Side-chain swaps in an antibody Fv against a Bacillus MarR family regulator

The target was a MarR family transcriptional regulator from Bacillus, possibly a single domain of it.

Target sequence: MENKKSIEFLSDYSWKGKDREQIIQEMELEDYEQKYLDQAMQELVAEGKYTGYHLDRRILLLIDMHEDEDDFDEDDVVYIR

Starting Fv, with heavy (HC) and light (LC) chains each numbered sequentially: VH: QVQLQESGPGLVKPSETLSLTCTVSGFSMKGAFWHWVRQAPGKGLEWLGVILSGGRKFYNTPFTSRLTISVDTSKNQFSLKLSSVTAADTAVYYCAREGSGTIDHWGQGTLVTVSS VL: EIVLTQSPDFQSVTPKEKVTITCRASQSVGDSLHWYQQKPDQSPKLLIKHASQSVSGIPSRFSGSGSGTDFTLTINSLEAEDAATYYCQQLGSLPLTFGQGTKLEIK

Co-folded model of the target and the binder:
């Protein structure tokens, strides 16, 4: 089954030292994910965590925390992995 | 007080579907990961999967064909269905909350026995 | 999948002694390694988070150390109520995995 990003890719990917545009391209971030990218990176840098896995999870948490129940549209994509 | 409580049938016949619900109180389901973990009698802990309140979910590889995790935020609940069960699925099933990058709250657990 | 290997599997210990339990990860998990205590017929309880951070309500005799692949849980003057099974657990990668457990008994 094809997924947007594999667990193997996310676990092996490092965004340390990469700029925003490179991370967006390499992790194939959607517009709704990009909204939280800067905040997620800032928090994770403070924690010393630089894998694609940590970034993907932090973005998911930020989306989930700020997402309204009325926002079930293209931004609320369910992934079965 | 935060409380997670598993509920559902404690006895399931082989080949049927195991179905459990975790009721969450004291937390909004937003901004957390909601896990199912099980423990066969006398054995260690085995992670089954996780869901976020928006419906995004991840399953442990051995269970991808049999496992369904779902969430109902209006009831503050998330659920587990495991199809085609065998005796190997006999275990205590825990729901758990992950906040701040750790699982910090566990339900009390419910034993599900698979037996004819 | 990251395998967590604990040592020892079992230890019988005298009260007031220092106990050390180790957890080795097959790949680096950074500091995304957590410790849980499970007493018979109870759910797991978080003891140490992020390798070494204290958890509110947990006695100060519990401490953790390590990063990357080698981690240690220390109980610094064991008490009778510490008889339990201890698990390390990683959140550095999916699938989420646990160590096989370390059972402590009191002599």
């Amino acid at each position: 089954m094809e997924n947007k990003k594999s667990i193997e890719f996310l676990s092996d990917y490092s965004w340390k030292g990469k700029d925003r545009e490179q991370i967006i391209q390499e992790m194939e971030l959607e517009d709704y994910e990009q909204k939280y990218l800067d905040q997620a990176m800032q928090e994770l840098v403070a924690e010393g965590k630089y894998t694609g896995y940590h970034l993907d999870r932090r973005i998911l948490l930020l989306i989930d925390m700020h997402e309204d129940e009325d926002d079930f549209d293209e931004d609320d994509v369910v992934y079965i992995r | 007080q935060v409380q997670l409580q598993e509920s559902g049938p404690g006895l399931v016949k082989p080949s049927e579907t195991l179905s459990l619900t975790c009721t969450v109180s004291g937390f909004s389901m937003k901004g957390a990961f909601w896990h199912w973990v099980r423990q066969a009698p006398g054995k260690g802990l085995e992670w089954l999967g996780v869901i976020l309140s928006g419906g995004r979910k991840f399953y442990n590889t051995p269970f991808t064909s049999r496992l369904t995790i779902s969430v109902d935020t209006s009831k503050n609940q998330f659920s587990l269905k495991l199809s085609s069960v065998t005796a190997a699925d006999t275990a205590v099933y825990y729901c758990a909350r992950e906040g701040s990058g750790t699982i910090d709250h566990w339900g009390q657990g419910t034993l599900v026995t698979v037996s004819s | 999948e990251i395998v967590l290997t604990q040592s020892p599997d079992f230890q019988s210990v005298t009260p007031k002694e220092k106990v050390t339990i180790t957890c080795r990860a097959s790949q680096s998990v950074g500091d995304s390694l957590h410790w849980y205590q499970q007493k018979p017929d109870q759910s797991p309880k978080l003891l140490i988070k992020h390798a070494s951070q204290s958890v509110s309500g947990i006695p100060s005799r519990f401490s953790g150390s390590g990063s990357g692949t080698d981690f240690t849980l220390t109980i610094n003057s064991l008490e009778a109520e510490d008889a339990a099974t201890y698990y390390c657990q990683q959140l550095g990668s999916l699938p989420l995995t646990f160590g096989q457990g370390t059972k402590l008994e009191i002599k």

Nothing here was measured: the structures were predicted, and every statement about binding was inferred from them.

The first step, LC H to W at position 50, left computed binding about level. This CDR-L2 histidine had only grazed target K49, whereas tryptophan lay against target K49 and H54. The added contact brought no clear benefit, and the starting Fv remained the working design.

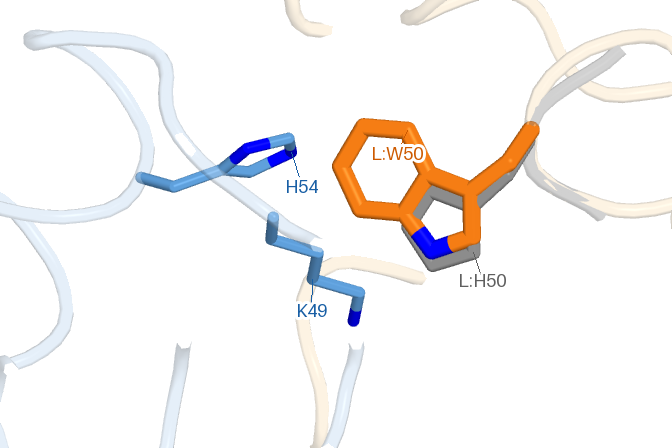
LC H to W at position 50, with the old side chain in gray, the new one in orange and target K49 and H54 in blue. Here and below, any dashes link polar atoms that lie close in one sampled model; the discussion ignores those that don't recur across predictions.

Swapping HC L to I at position 52 sent computed binding down, and leucine was retained. Leucine had rested on target L60 and D64 from CDR-H2, but the isoleucine variant could not be placed reliably. Since the two are isomers, the site probably depended on shape, with branching next to the backbone fitting poorly.

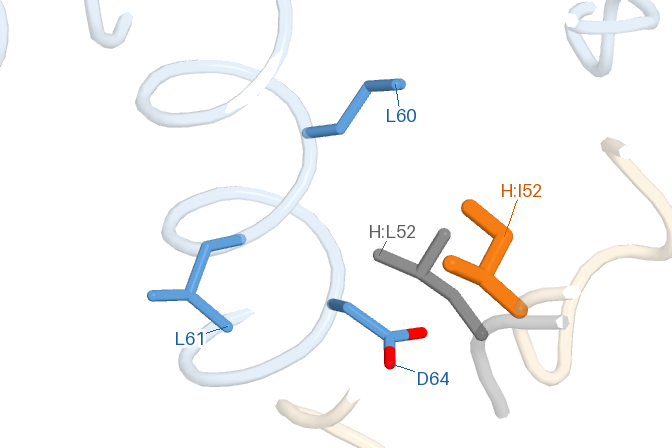
HC L to I at position 52, with target L60, L61 and D64.

HC K to R at position 30 made no real difference by the score and was set aside. Lysine, in CDR-H1, had brushed target D64, M65, E67 and D68. Arginine hydrogen-bonded to the backbone of target M65, and HC L52 gained contact with target L61. Either positive side chain seemed acceptable beside this acidic stretch.

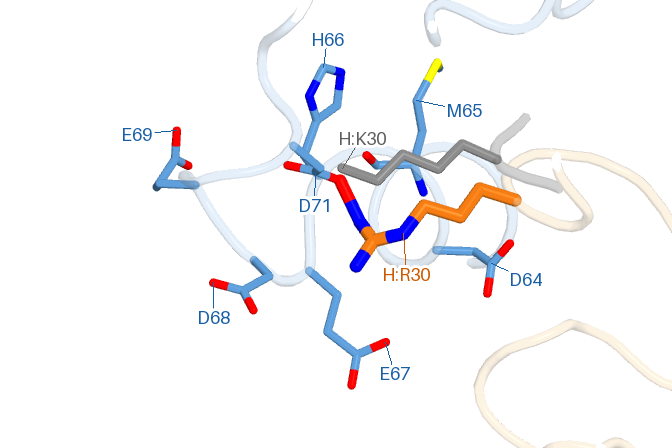
HC K to R at position 30, beside target D64, M65, E67 and D68.

With HC S to I at position 53, the design was inferior by the score, so serine stayed. It had hydrogen-bonded to target D64 through both backbone and side chain, while the variant gave no dependable pose. Isoleucine lacks a hydroxyl and may also have crowded the carboxylate.

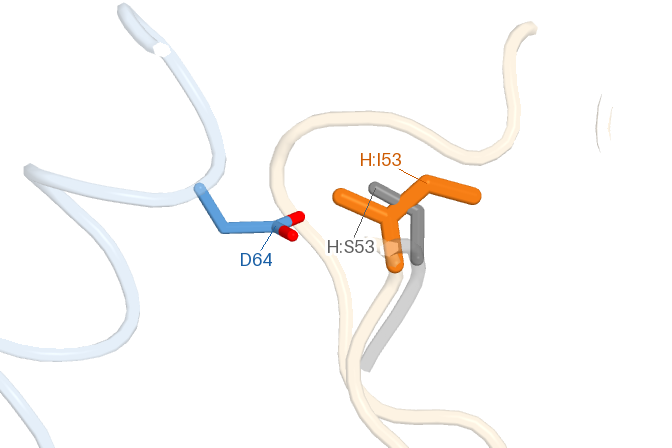
HC S to I at position 53, with target D64.

The next step, LC S to T at position 32, produced a near tie by the score and was not kept. The CDR-L1 serine had hydrogen-bonded to target H54. With threonine the pose shifted, and the residue met target Y53 instead, perhaps trading one modest contact for another.

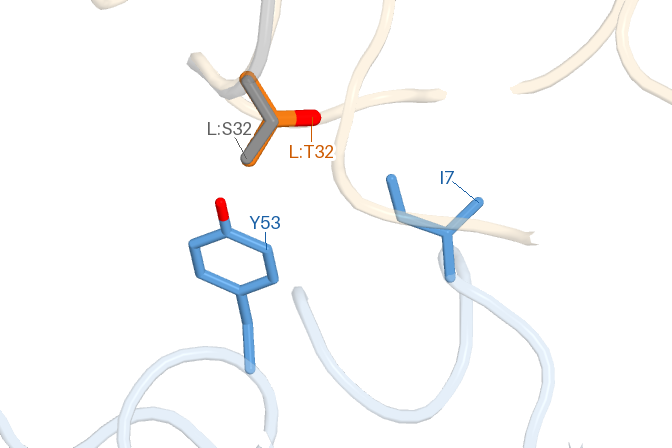
LC S to T at position 32, near target I7 and Y53.

HC G to D at position 54 lowered computed binding and was discarded. The glycine backbone had formed a hydrogen bond with target D64, and no trustworthy complex emerged with aspartate. Repulsion between the carboxylates was a plausible cause, as was the loss of a loop conformation that glycine adopts easily.

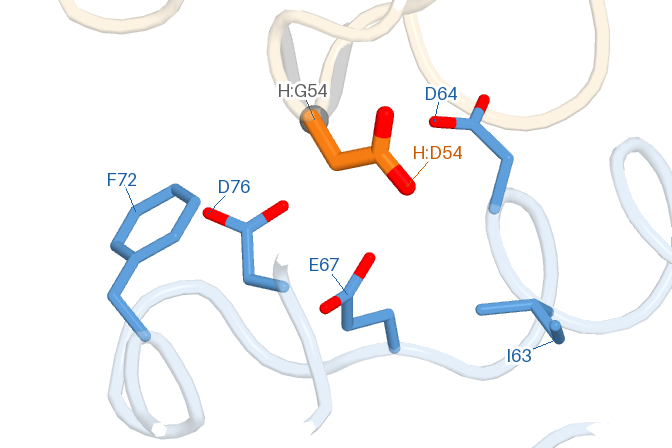
HC G to D at position 54, with target D64, E67, F72 and D76.

After LC S to Y at position 32, computed binding was essentially unchanged, and serine again stayed. Tyrosine preserved a hydrogen bond to target H54, added one to target T51 and leaned on both residues. The similar results for serine, threonine and tyrosine suggested a position tolerant of size, at least among side chains bearing a hydroxyl.

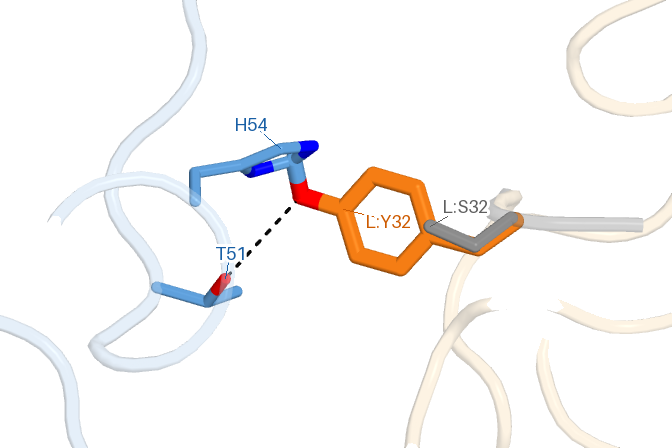
LC S to Y at position 32, with target T51 and H54.

On swapping HC G to D at position 101, computed binding went up, and the variant became the working design. This CDR-H3 glycine had made no consistent contact. Aspartate formed salt bridges with target K49 and R58, while HC L52 picked up target L61. Pairing with the basic residues apparently outweighed the nearby negative charge of target E47.

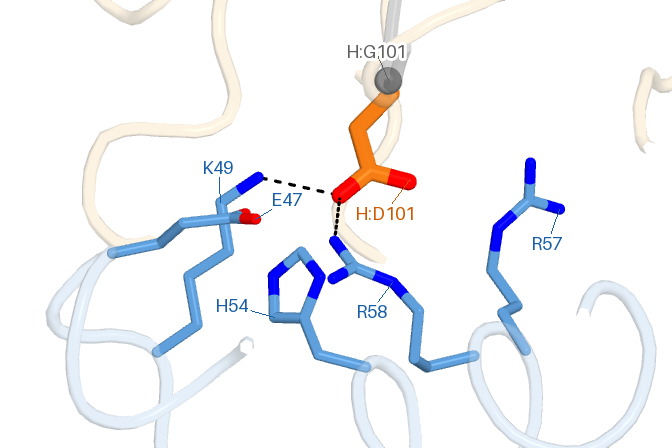
HC G to D at position 101, among target E47, K49, R57 and R58.

The neighboring swap, HC S to R at position 100, was superior by the score and joined HC D101 in the working design. Serine had lacked a stable partner, whereas arginine formed a salt bridge with target E43 and lay along target R58 and L61. Its long stem and charged tip likely compensated for the like charge of target R58 and for contacts lost elsewhere, between HC L52 and target L61 and between HC F58 and target I80.

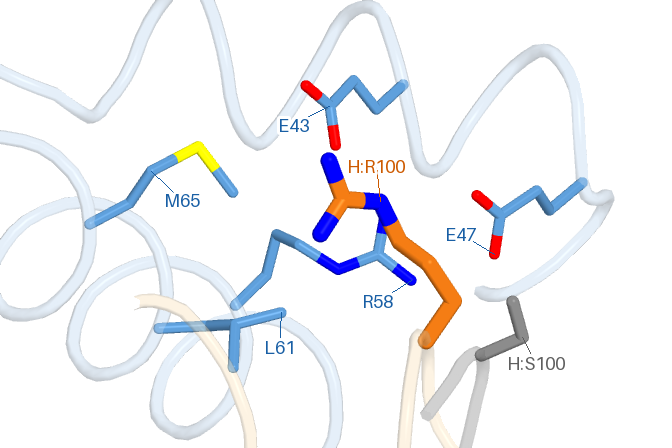
HC S to R at position 100, with target E43, R58 and L61.

LC G to F at position 92 brought computed binding down and was not adopted. The backbone of this CDR-L3 glycine had hydrogen-bonded to target S11. Phenylalanine instead sat against target T51 and H54, which seemingly did not repay the lost bond or the reduced freedom of the loop.

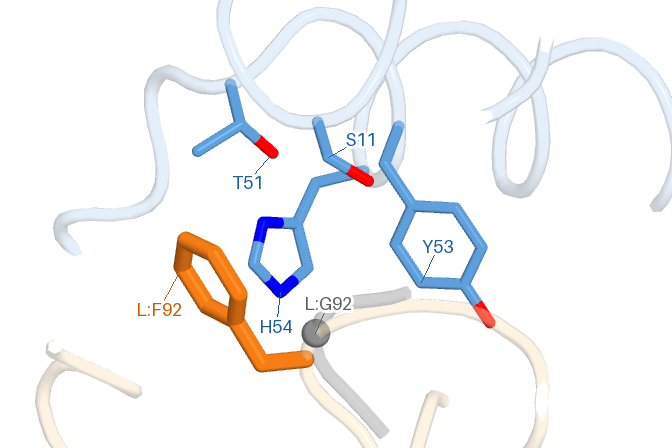
LC G to F at position 92, with target S11, T51 and H54.

When HC D to F at position 101 was tried, computed binding fell steeply, and aspartate was kept. In the working design, aspartate by then bridged target R57 and R58 and touched target H54, still close to target E47. Phenylalanine contacted target L44, K49, H54 and R57 but could form no salt bridge. HC R100 also switched from target E43 to E47 and came away from target R58 and L61. The size of the drop may have reflected both the missing charge and this disturbed neighbor.

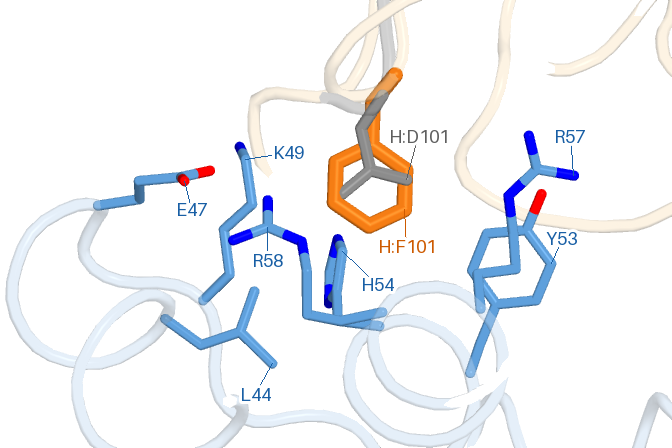
HC D to F at position 101, with target L44, K49, H54, R57 and R58.

HC R to Y at position 56 was on a par with the working design by the score, so arginine remained. Both CDR-H2 side chains rested on target L60, with arginine also reaching target F72 and tyrosine reaching target V78. Covering this nonpolar surface appeared to matter more than carrying a charge.

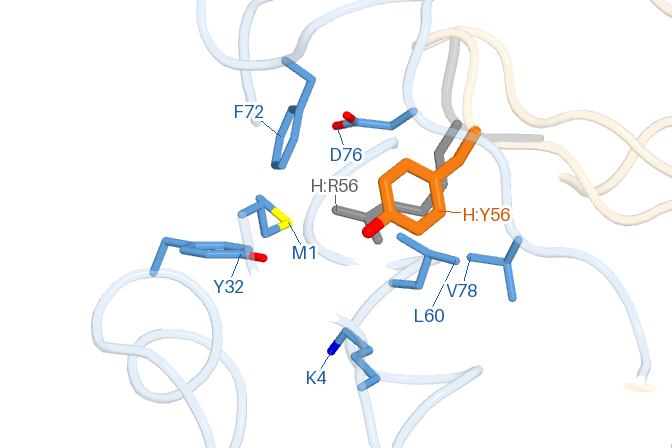
HC R to Y at position 56, near target L60, F72 and V78.

The swap of HC F to V at position 33 proved far inferior by the score and was dropped. The CDR-H1 ring had pressed against target R57 and L61, and with valine the prediction settled on no reliable arrangement. The short, branched side chain presumably could not span the same surface.

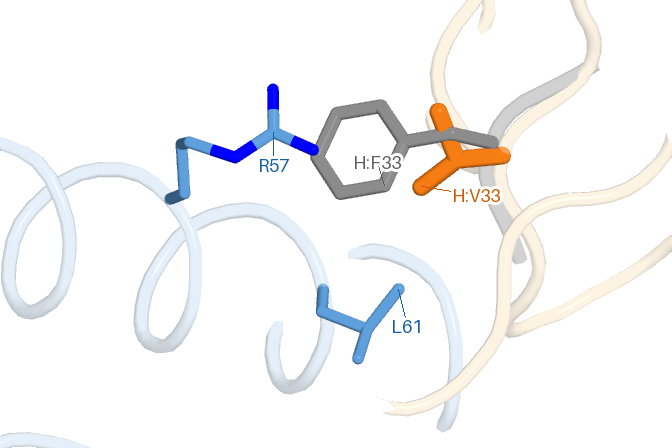
HC F to V at position 33, with target R57 and L61.

LC L to Q at position 94 raised computed binding and was carried into the working design. Glutamine lay against target I7 and Y53 just as leucine had, and nearby in CDR-L3, LC L91 gained contact with target R57. A small adjustment of the loop may have helped, but the residue's own contacts did not explain the gain.

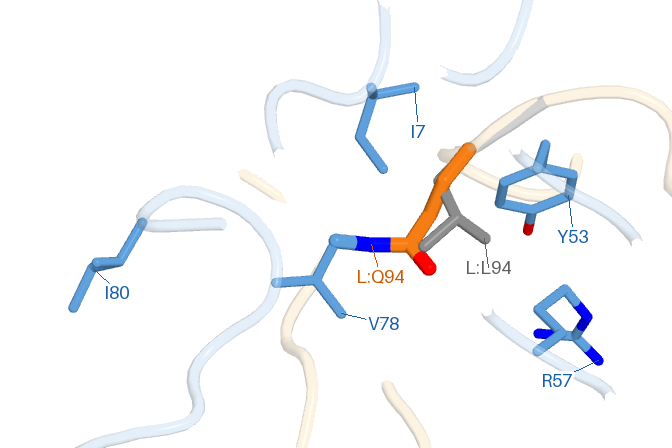
LC L to Q at position 94, with target I7, Y53 and R57.

With HC R to F at position 100, computed binding went down, and arginine was retained. The salt bridge to target E43 and the close fit along target R58 and L61 gave way to glancing contact with target K49 and R58. As both serine and phenylalanine trailed arginine, the position probably called for charge and reach, which bulk alone did not supply.

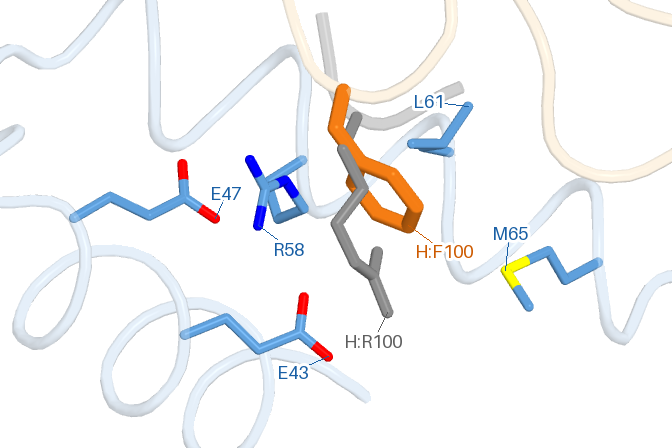
HC R to F at position 100, with target E43, R58 and L61.

The best design overall combined HC G to D at position 101, HC S to R at position 100 and LC L to Q at position 94. It was far superior to the start by the score, and its interface was predicted with confidence.

Final sequence: VH: QVQLQESGPGLVKPSETLSLTCTVSGFSMKGAFWHWVRQAPGKGLEWLGVILSGGRKFYNTPFTSRLTISVDTSKNQFSLKLSSVTAADTAVYYCAREGRDTIDHWGQGTLVTVSS VL: EIVLTQSPDFQSVTPKEKVTITCRASQSVGDSLHWYQQKPDQSPKLLIKHASQSVSGIPSRFSGSGSGTDFTLTINSLEAEDAATYYCQQLGSQPLTFGQGTKLEIK

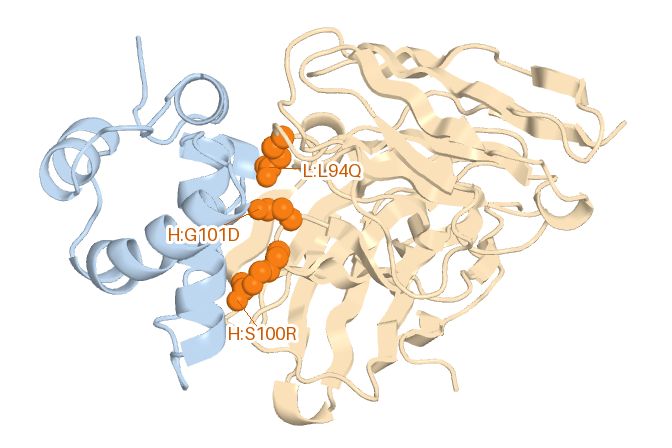
The whole final complex, with the target in pale blue, the binder in pale orange and the side chains that differ from the start as orange spheres.

Taken together, the predictions favored a CDR-H3 that matched the target's mixed charges: an acidic residue at HC 101 facing target R57 and R58, and a long basic one at HC 100 reaching target E43. HC E98 also paired with target R57, although it was never varied. They further favored an aromatic ring at HC 33 against target R57 and L61, leucine at HC 52 on target L60, and the small HC S53 and G54 hydrogen-bonding to target D64. In the LC, glycine was preferred at position 92 and glutamine at position 94, whereas LC 32 and 50, like HC 30 and 56, accepted the alternatives tried without clear gain. The predictions argued against shrinking HC F33, bringing β-branched or acidic side chains into HC 52 to 54, and trading salt bridges or a backbone hydrogen bond for aromatic bulk at HC 100, HC 101 or LC 92.